# Tuning a minibinder against a VapC family toxin

The target surface covered by this binder consisted of a largely hydrophobic strand and the helices and loops around it. The target was a type II toxin-antitoxin system VapC family toxin from an unclassified Okeania, and the binder had 63 residues.

Target sequence: MSKFVVDANVAIKWVIPEIQTELVLSLLNNQDNLLLVPDFFFPEIGNILWKRVRRGEMNITQAQLSLDTLKSVDIKVFPSEPLIKSALDIAYRINQAVYDCVYLSLAINHQCLMVKSIQN

Starting binder: MKRLLFLIKDPSQLEKAKKEAKEALKEAGVEVVYAVAEDGTVYILGPDDDEWVEIDETLEDLQ

Co-folded model of the target and the binder:
Amino acid sequence: MSKFVVDANVAIKWVIPEIQTELVLSLLNNQDNLLLVPDFFFPEIGNILWKRVRRGEMNITQAQLSLDTLKSVDIKVFPSEPLIKSALDIAYRINQAVYDCVYLSLAINHQCLMVKSIQN
Amino acid sequence: MKRLLFLIKDPSQLEKAKKEAKEALKEAGVEVVYAVAEDGTVYILGPDDDEWVEIDETLEDLQ
């Protein structure tokens, strides 16, 4: 069993067919993997899906089905509050948003891999 | 070990990934960074490296 932290931009690729890859499928379909996320992960996913609905790229029914699919993955959700001081220190050091640094702080705390995607 | 992995489309994204990777290695206590392209090619960057090195591993090997 492997555990790793995944950000919302990686996870969204699993449920949107146009951007889905074999790499993302191998990470999220493997039932031996345990995915760790902070407690704002699903709100973040919801906002990504809402933006696509607003732009006409999917309808609300499709967005809800994508949420259902992602919720079927064995994802362990962690409170962000205990991570916030570490995340703030990291954000100060690397000049990145605290939200992004909570993911990294979670991975550090659990001594596991942090998986993220490159944004343009 | 504190590890970061980037999923990238292809090698054209390696320079952008390196910029963020170097910050993580220098300032956030990350000890190694990987990049994995859609074709399965794996690259590694350590704290003292200036360039990605392709390695003979798979994404499964890193988990």
């Amino acid at each position: 069993m492997s555990k790793f932290v995944v950000d919302a931009n990686v996870a969204i690729k699993w449920v949107i067919p146009e951007i889905q890859t074999e790499l993302v499928l191998s990470l999220l379909n493997n039932q031996d993997n345990l995915l760790l996320v902070p407690d704002f992960f699903f709100p973040e996913i919801g906002n990504i899906l809402w933006k696509r609905v607003r732009r006409g790229e999917m309808n609300i029914t499709q967005a809800q089905l994508s949420l259902d699919t992602l919720k079927s993955v064995d994802i362990k959700v962690f409170p962000s509050e205990p991570l916030i001081k570490s995340a703030l220190d990291i954000a100060y050091r690397i000049n990145q948003a605290v939200y992004d640094c909570v993911y990294l702080s979670l991975a550090i705390n659990h001594q596991c891999l942090m998986v993220k995607s490159i944004q343009n | 070990m504190k590890r970061l992995l980037f999923l990238i489309k292809d090698p054209s994204q390696l320079e952008k990934a390196k910029k963020e990777a170097k910050e993580a290695l220098k300032e956030a206590g990350v000890e190694v960074v990987y990049a994995v392209a859609e074709d399965g090619t794996v690259y590694i960057l350590g704290p003292d490296d200036d360039e990605w090195v392709e390695i003979d591993e798979t994404l499964e090997d890193l988990q």

All structures and binding effects described here were computed, not measured.

The binder's first strand paired with the target strand through backbone hydrogen bonds, while its first helix lay against target Ile118. Each variant was compared with the baseline, meaning the best design up to that point. Changes always refer to binder residues.

## 1. p.Leu4Tyr

Binder Leu4, in the first strand, rested against target Met114 and Lys116. Tyrosine here was predicted to weaken binding greatly. No reliable binding arrangement emerged, perhaps because the larger ring was hard to accommodate in this design.

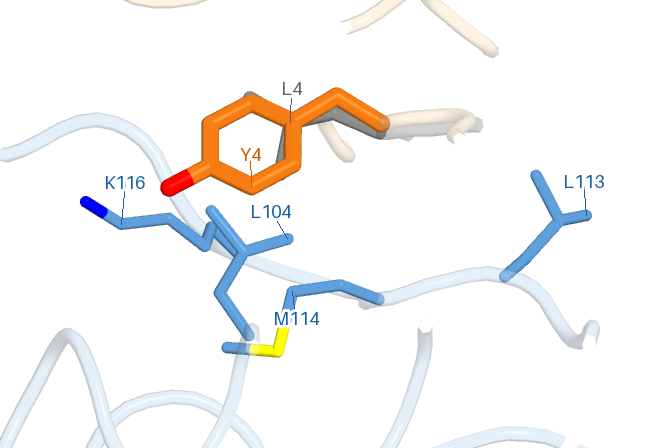
The p.Leu4Tyr change, with the old side chain gray, the new one orange, and target Leu104, Leu113, Met114 and Lys116 blue. Only one of the repeated predictions is pictured each time, with dashes for its possible hydrogen bonds; only those that persist from model to model count as bonds in the text.

## 2. p.Leu5Ile

Binder Leu5 touched target Leu113 and Val115, and its backbone bonded to Met114 and Lys116. With isoleucine, the modelled interface deteriorated. Those contacts persisted, while binder Met1 gained target Ala107, Cys112 and Leu113, and binder Lys2 lost Ile108. The contacts did not clearly explain the decline.

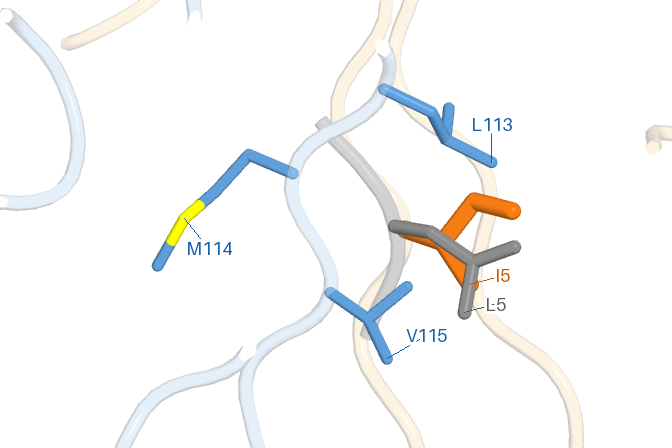
The p.Leu5Ile change beside target Leu113, Met114 and Val115.

## 3. p.Leu5Glu/p.Leu7Asp/p.Glu23Gln

In the binder strand, Leu5 contacted target Leu113 and Val115, and Leu7 met Val10, Leu23 and Val115. The binder's helical Glu23 touched target Ile94. This variant was far inferior by the score and could not be placed reliably. Putting acids against hydrophobic side chains was a likely cause, although no change was tested alone.

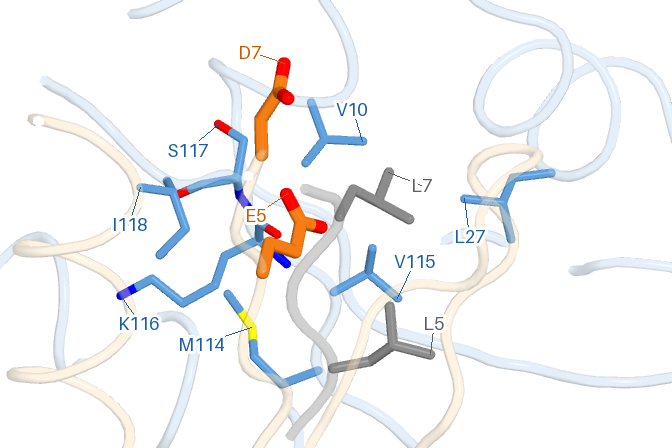
Changes p.Leu5Glu/p.Leu7Asp overlaid on the earlier pose, near target Val10, Met114 and Val115.

## 4. p.Leu5Ile/p.Glu38Ser/p.Leu59Phe

Binder Leu5 lay against target Leu113 and Val115. In the binder's loops, Glu38 touched target Thr21, and Leu59 touched Leu23 and Leu27. The modelled interface improved, and all three changes entered the baseline.

Ile5 kept leucine's contacts, Ser38 met target Ile19, and Phe59 added Val115. Binder Ile8 gained a backbone hydrogen bond to target Gln20, though some packing elsewhere was lost. Since Ile5 alone had been unfavorable, the benefit probably depended on one or both loop changes.

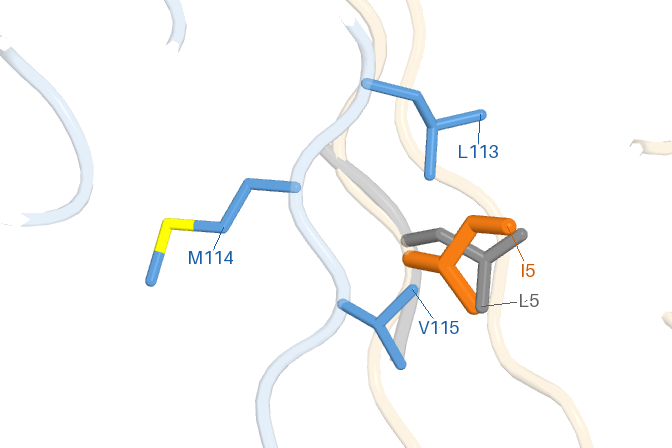
The p.Leu5Ile change with target Leu113, Met114 and Val115.

## 5. p.Leu4Tyr

In the new baseline, binder Leu4 contacted target Met114. Tyrosine was expected to reduce affinity. It retained Met114, and binder Glu27 gained a salt bridge to target Arg93, but binder Phe59 lost Val115. That lost packing may have outweighed the gain.

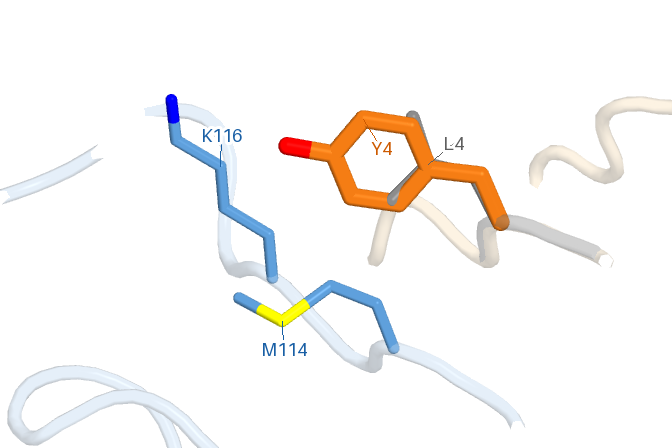
The p.Leu4Tyr change near target Met114 and Lys116.

## 6. p.Val36Ser

Val36, in the binder's second strand, leaned on target Leu23. Serine was predicted to weaken binding sharply. No dependable pose remained, suggesting that a small polar group could not replace valine's hydrophobic cover of this helix.

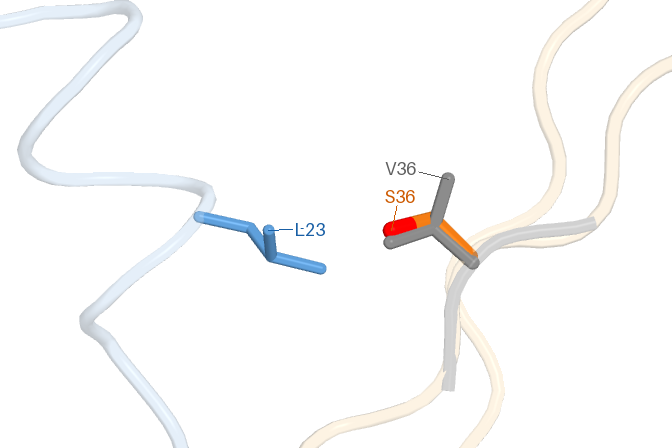
The p.Val36Ser change next to target Leu23.

## 7. p.Lys2Met

Near the binder's amino terminus, Lys2 touched target Ile108. Methionine was predicted to strengthen binding and was carried forward. It contacted both Ala107 and Ile108, a nonpolar patch of target helix that probably suited an uncharged, flexible side chain.

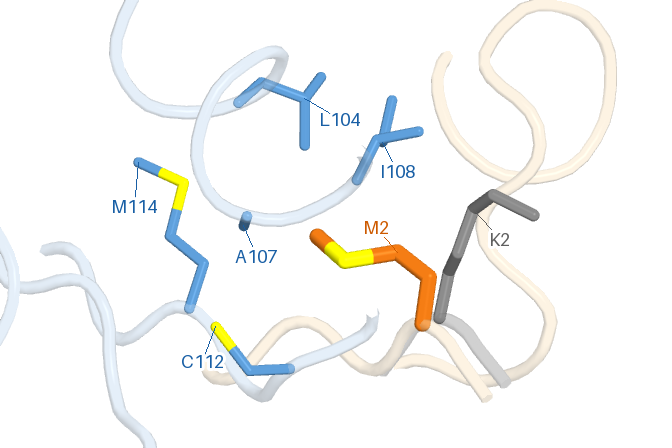
The p.Lys2Met change among target Leu104, Ala107, Ile108, Cys112 and Met114.

## 8. p.Ile5Val/p.Leu7Asn/p.Lys9Leu

Binder Ile5 contacted target Leu113 and Val115, Leu7 contacted Val10 and Val115, and Lys9 grazed Gln20. The modelled interface deteriorated severely, leaving no trustworthy placement. Polar asparagine at hydrophobic position 7 was a plausible cause, but the other changes could have contributed.

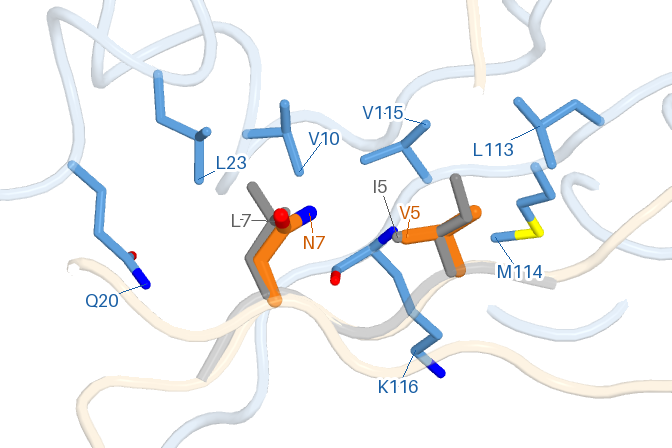
Changes p.Ile5Val/p.Leu7Asn overlaid on the earlier pose, near target Val10, Leu113 and Val115.

## 9. p.Glu20Ala

From the binder's first helix, Glu20 formed a salt bridge with target Lys116. Alanine was expected to reduce affinity greatly. The binder shifted, Ala20 only brushed target Leu113, and contacts with target Val10 and Ile94 were lost elsewhere. The charge pair had probably helped hold the binder in position.

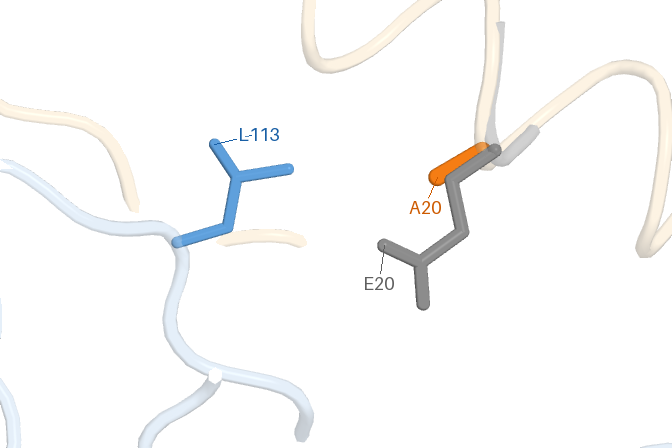
The p.Glu20Ala change near target Leu113, with the old binder overlaid on the new pose.

## 10. p.Arg3Leu/p.Ile5Ala/p.Leu7Arg

Binder Arg3, Ile5 and Leu7 paired with the target strand and together covered target Leu113, Val115 and Val10. By the score, their replacement was far inferior. No convincing complex was predicted. Alanine likely removed packing while arginine brought charge to a hydrophobic site, though the effects could not be separated.

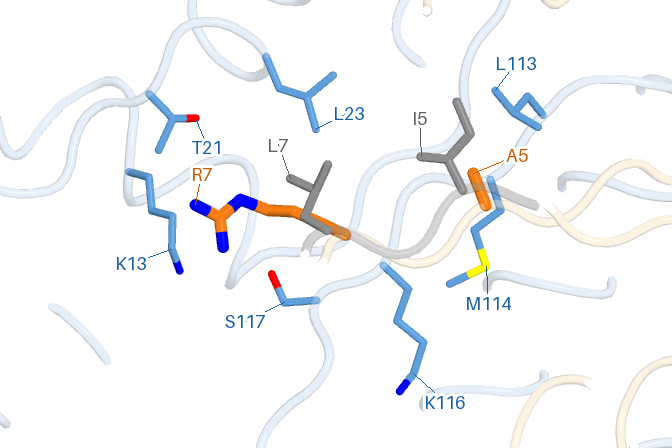
Changes p.Ile5Ala/p.Leu7Arg with target Lys13, Leu23, Leu113 and Lys116.

## 11. p.Leu7Gln/p.Glu23Val/p.Gln63Phe

Binder Leu7 touched target Val10 and Val115, and Glu23 touched Ile94. The binder's terminal Gln63 lay against target Phe4 and Leu27 and hydrogen-bonded to Ser2, Ser26 and Asn33. The combination was predicted to weaken binding drastically, and its pose was uncertain. Losing leucine's hydrophobicity or the terminal side chain's hydrogen bonds may have been responsible.

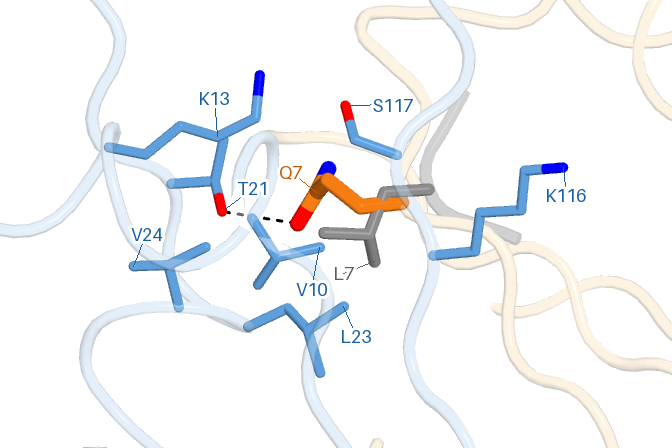
The p.Leu7Gln change near target Val10, Leu23 and Val24.

## 12. p.Lys9Pro

Lys9, in the loop after the binder's first strand, made only glancing contact with target Gln20. Proline proved inferior by the score. The binder adopted a different pose, with Pro9 against target Ile108 and Cys112. Proline's restricted backbone may have disfavored the earlier arrangement.

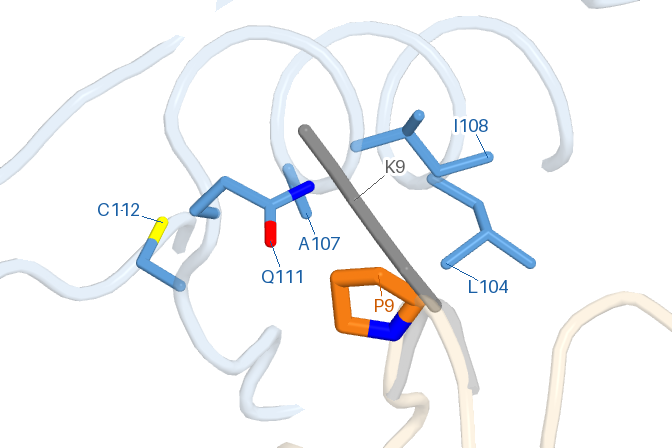
The p.Lys9Pro change near target Ile108 and Cys112, with the old binder overlaid on the new pose.

## 13. p.Leu4Ile

Binder Leu4 now touched target Met114 and Lys116. Isoleucine left predicted binding essentially unchanged, so the baseline kept leucine. Ile4 contacted target Leu104 instead, apparently a roughly even exchange of packing.

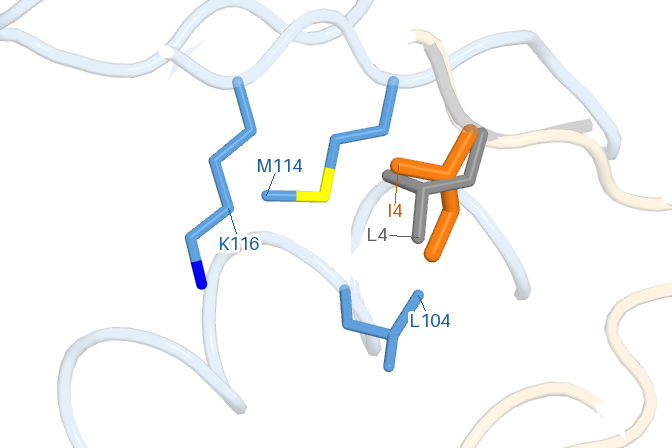
The p.Leu4Ile change beside target Leu104, Met114 and Lys116.

## 14. p.Glu60Ser

Glu60, in the binder's terminal loop, rested on target Ser26. Serine was expected to reduce affinity. It scarcely reached Ser26, suggesting that side-chain length mattered here.

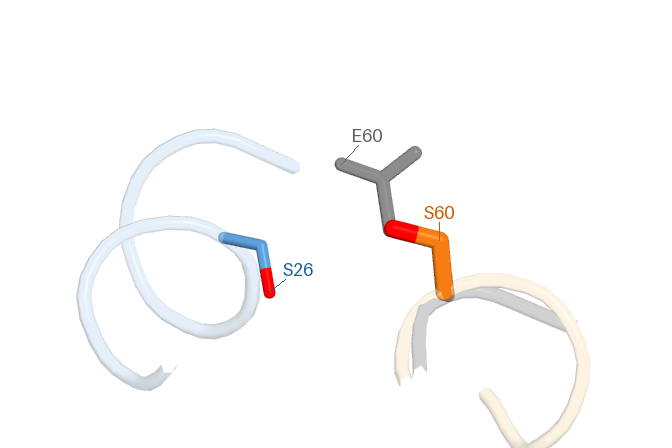
The p.Glu60Ser change beside target Ser26.

## 15. p.Leu4Asn

Asparagine replaced binder Leu4, which lay against target Met114 and Lys116. The modelled interface deteriorated greatly, and no pose was well supported. Given the tolerance for isoleucine, a short polar amide probably offered too little hydrophobic surface.

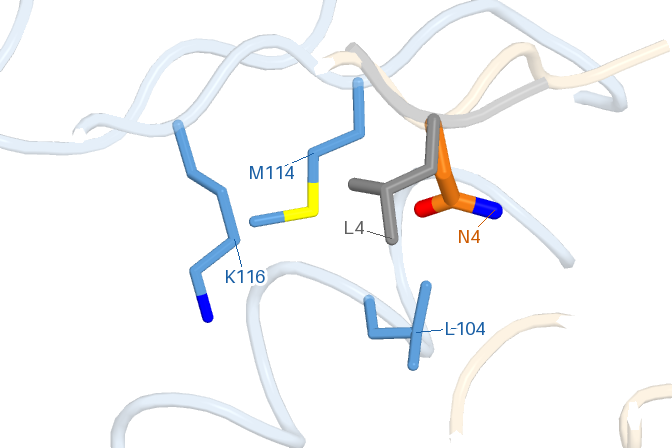
The p.Leu4Asn change overlaid on the earlier pose, near target Leu104, Met114 and Lys116.

## 16. p.Phe59Val

Binder Phe59 spanned target Leu23, Leu27 and Val115. Valine was predicted to weaken binding. It retained only Leu23, and although binder Lys9 gained Ile19, hydrogen bonds from binder Ser38 and Gln63 were lost. The aromatic ring likely filled space between target helix and strand that valine could not.

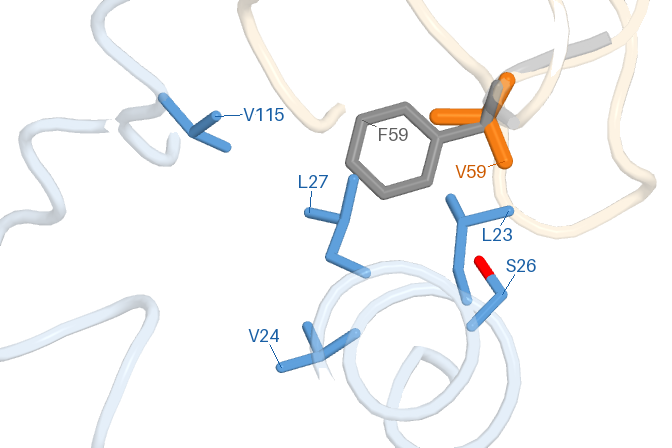
The p.Phe59Val change among target Leu23, Leu27 and Val115.

## 17. p.Leu4Tyr

Tyrosine again replaced binder Leu4, which contacted target Met114 and Lys116. This variant was expected to enhance affinity and became the baseline.

Tyr4 touched target Leu104 and Met114, binder Met2 added Gln111 and Met114, and binder Glu27 formed a salt bridge with Arg93, while binder Gln63 lost some contacts. Only Met2 distinguished this sequence from variant 5, so tyrosine's benefit appeared to depend on it, perhaps through shared packing around target Met114.

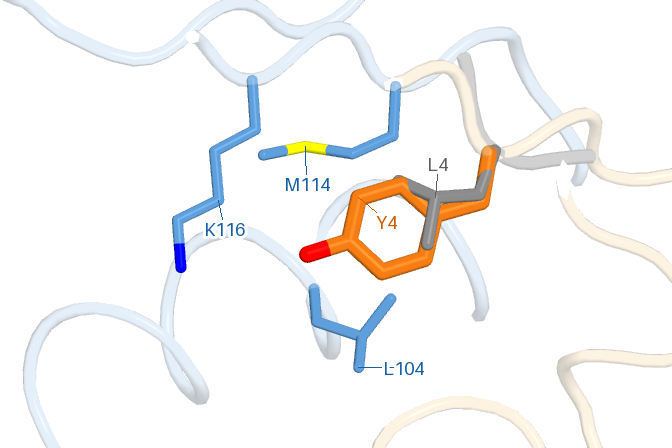
The p.Leu4Tyr change with target Leu104, Met114 and Lys116.

## What the predictions favored

Variant 17 was best overall and far superior to the start by the score. It carried p.Lys2Met/p.Leu4Tyr/p.Leu5Ile/p.Glu38Ser/p.Leu59Phe, and its interface was predicted with confidence.

Final binder: MMRYIFLIKDPSQLEKAKKEAKEALKEAGVEVVYAVASDGTVYILGPDDDEWVEIDETFEDLQ

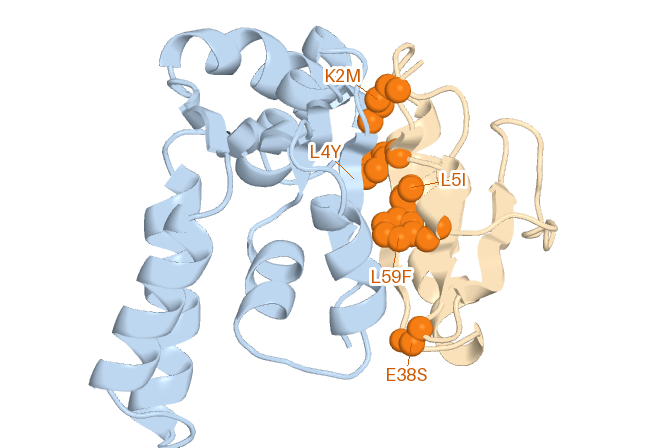
The final complex, with the target pale blue, the binder pale orange and side chains differing from the start as orange spheres.

The predictions favored a binder strand paired with target Met114, Lys116 and Ile118, with hydrophobic side chains at binder positions 5 and 7 covering target Leu113, Val115 and Val10. Binder Val36 and a large hydrophobic residue at 59 suited the helix around target Leu23. Methionine at binder position 2 suited the patch around target Ile108, and tyrosine at 4 helped only alongside it. The models also preferred glutamate at binder position 20, opposite target Lys116, and at 60, reaching target Ser26.

They disfavored small polar residues at binder positions 4 and 36, shorter side chains at 20, 59 and 60, and proline at 9. Every variant with a polar or charged residue at position 7 fared far worse, although each carried other changes too.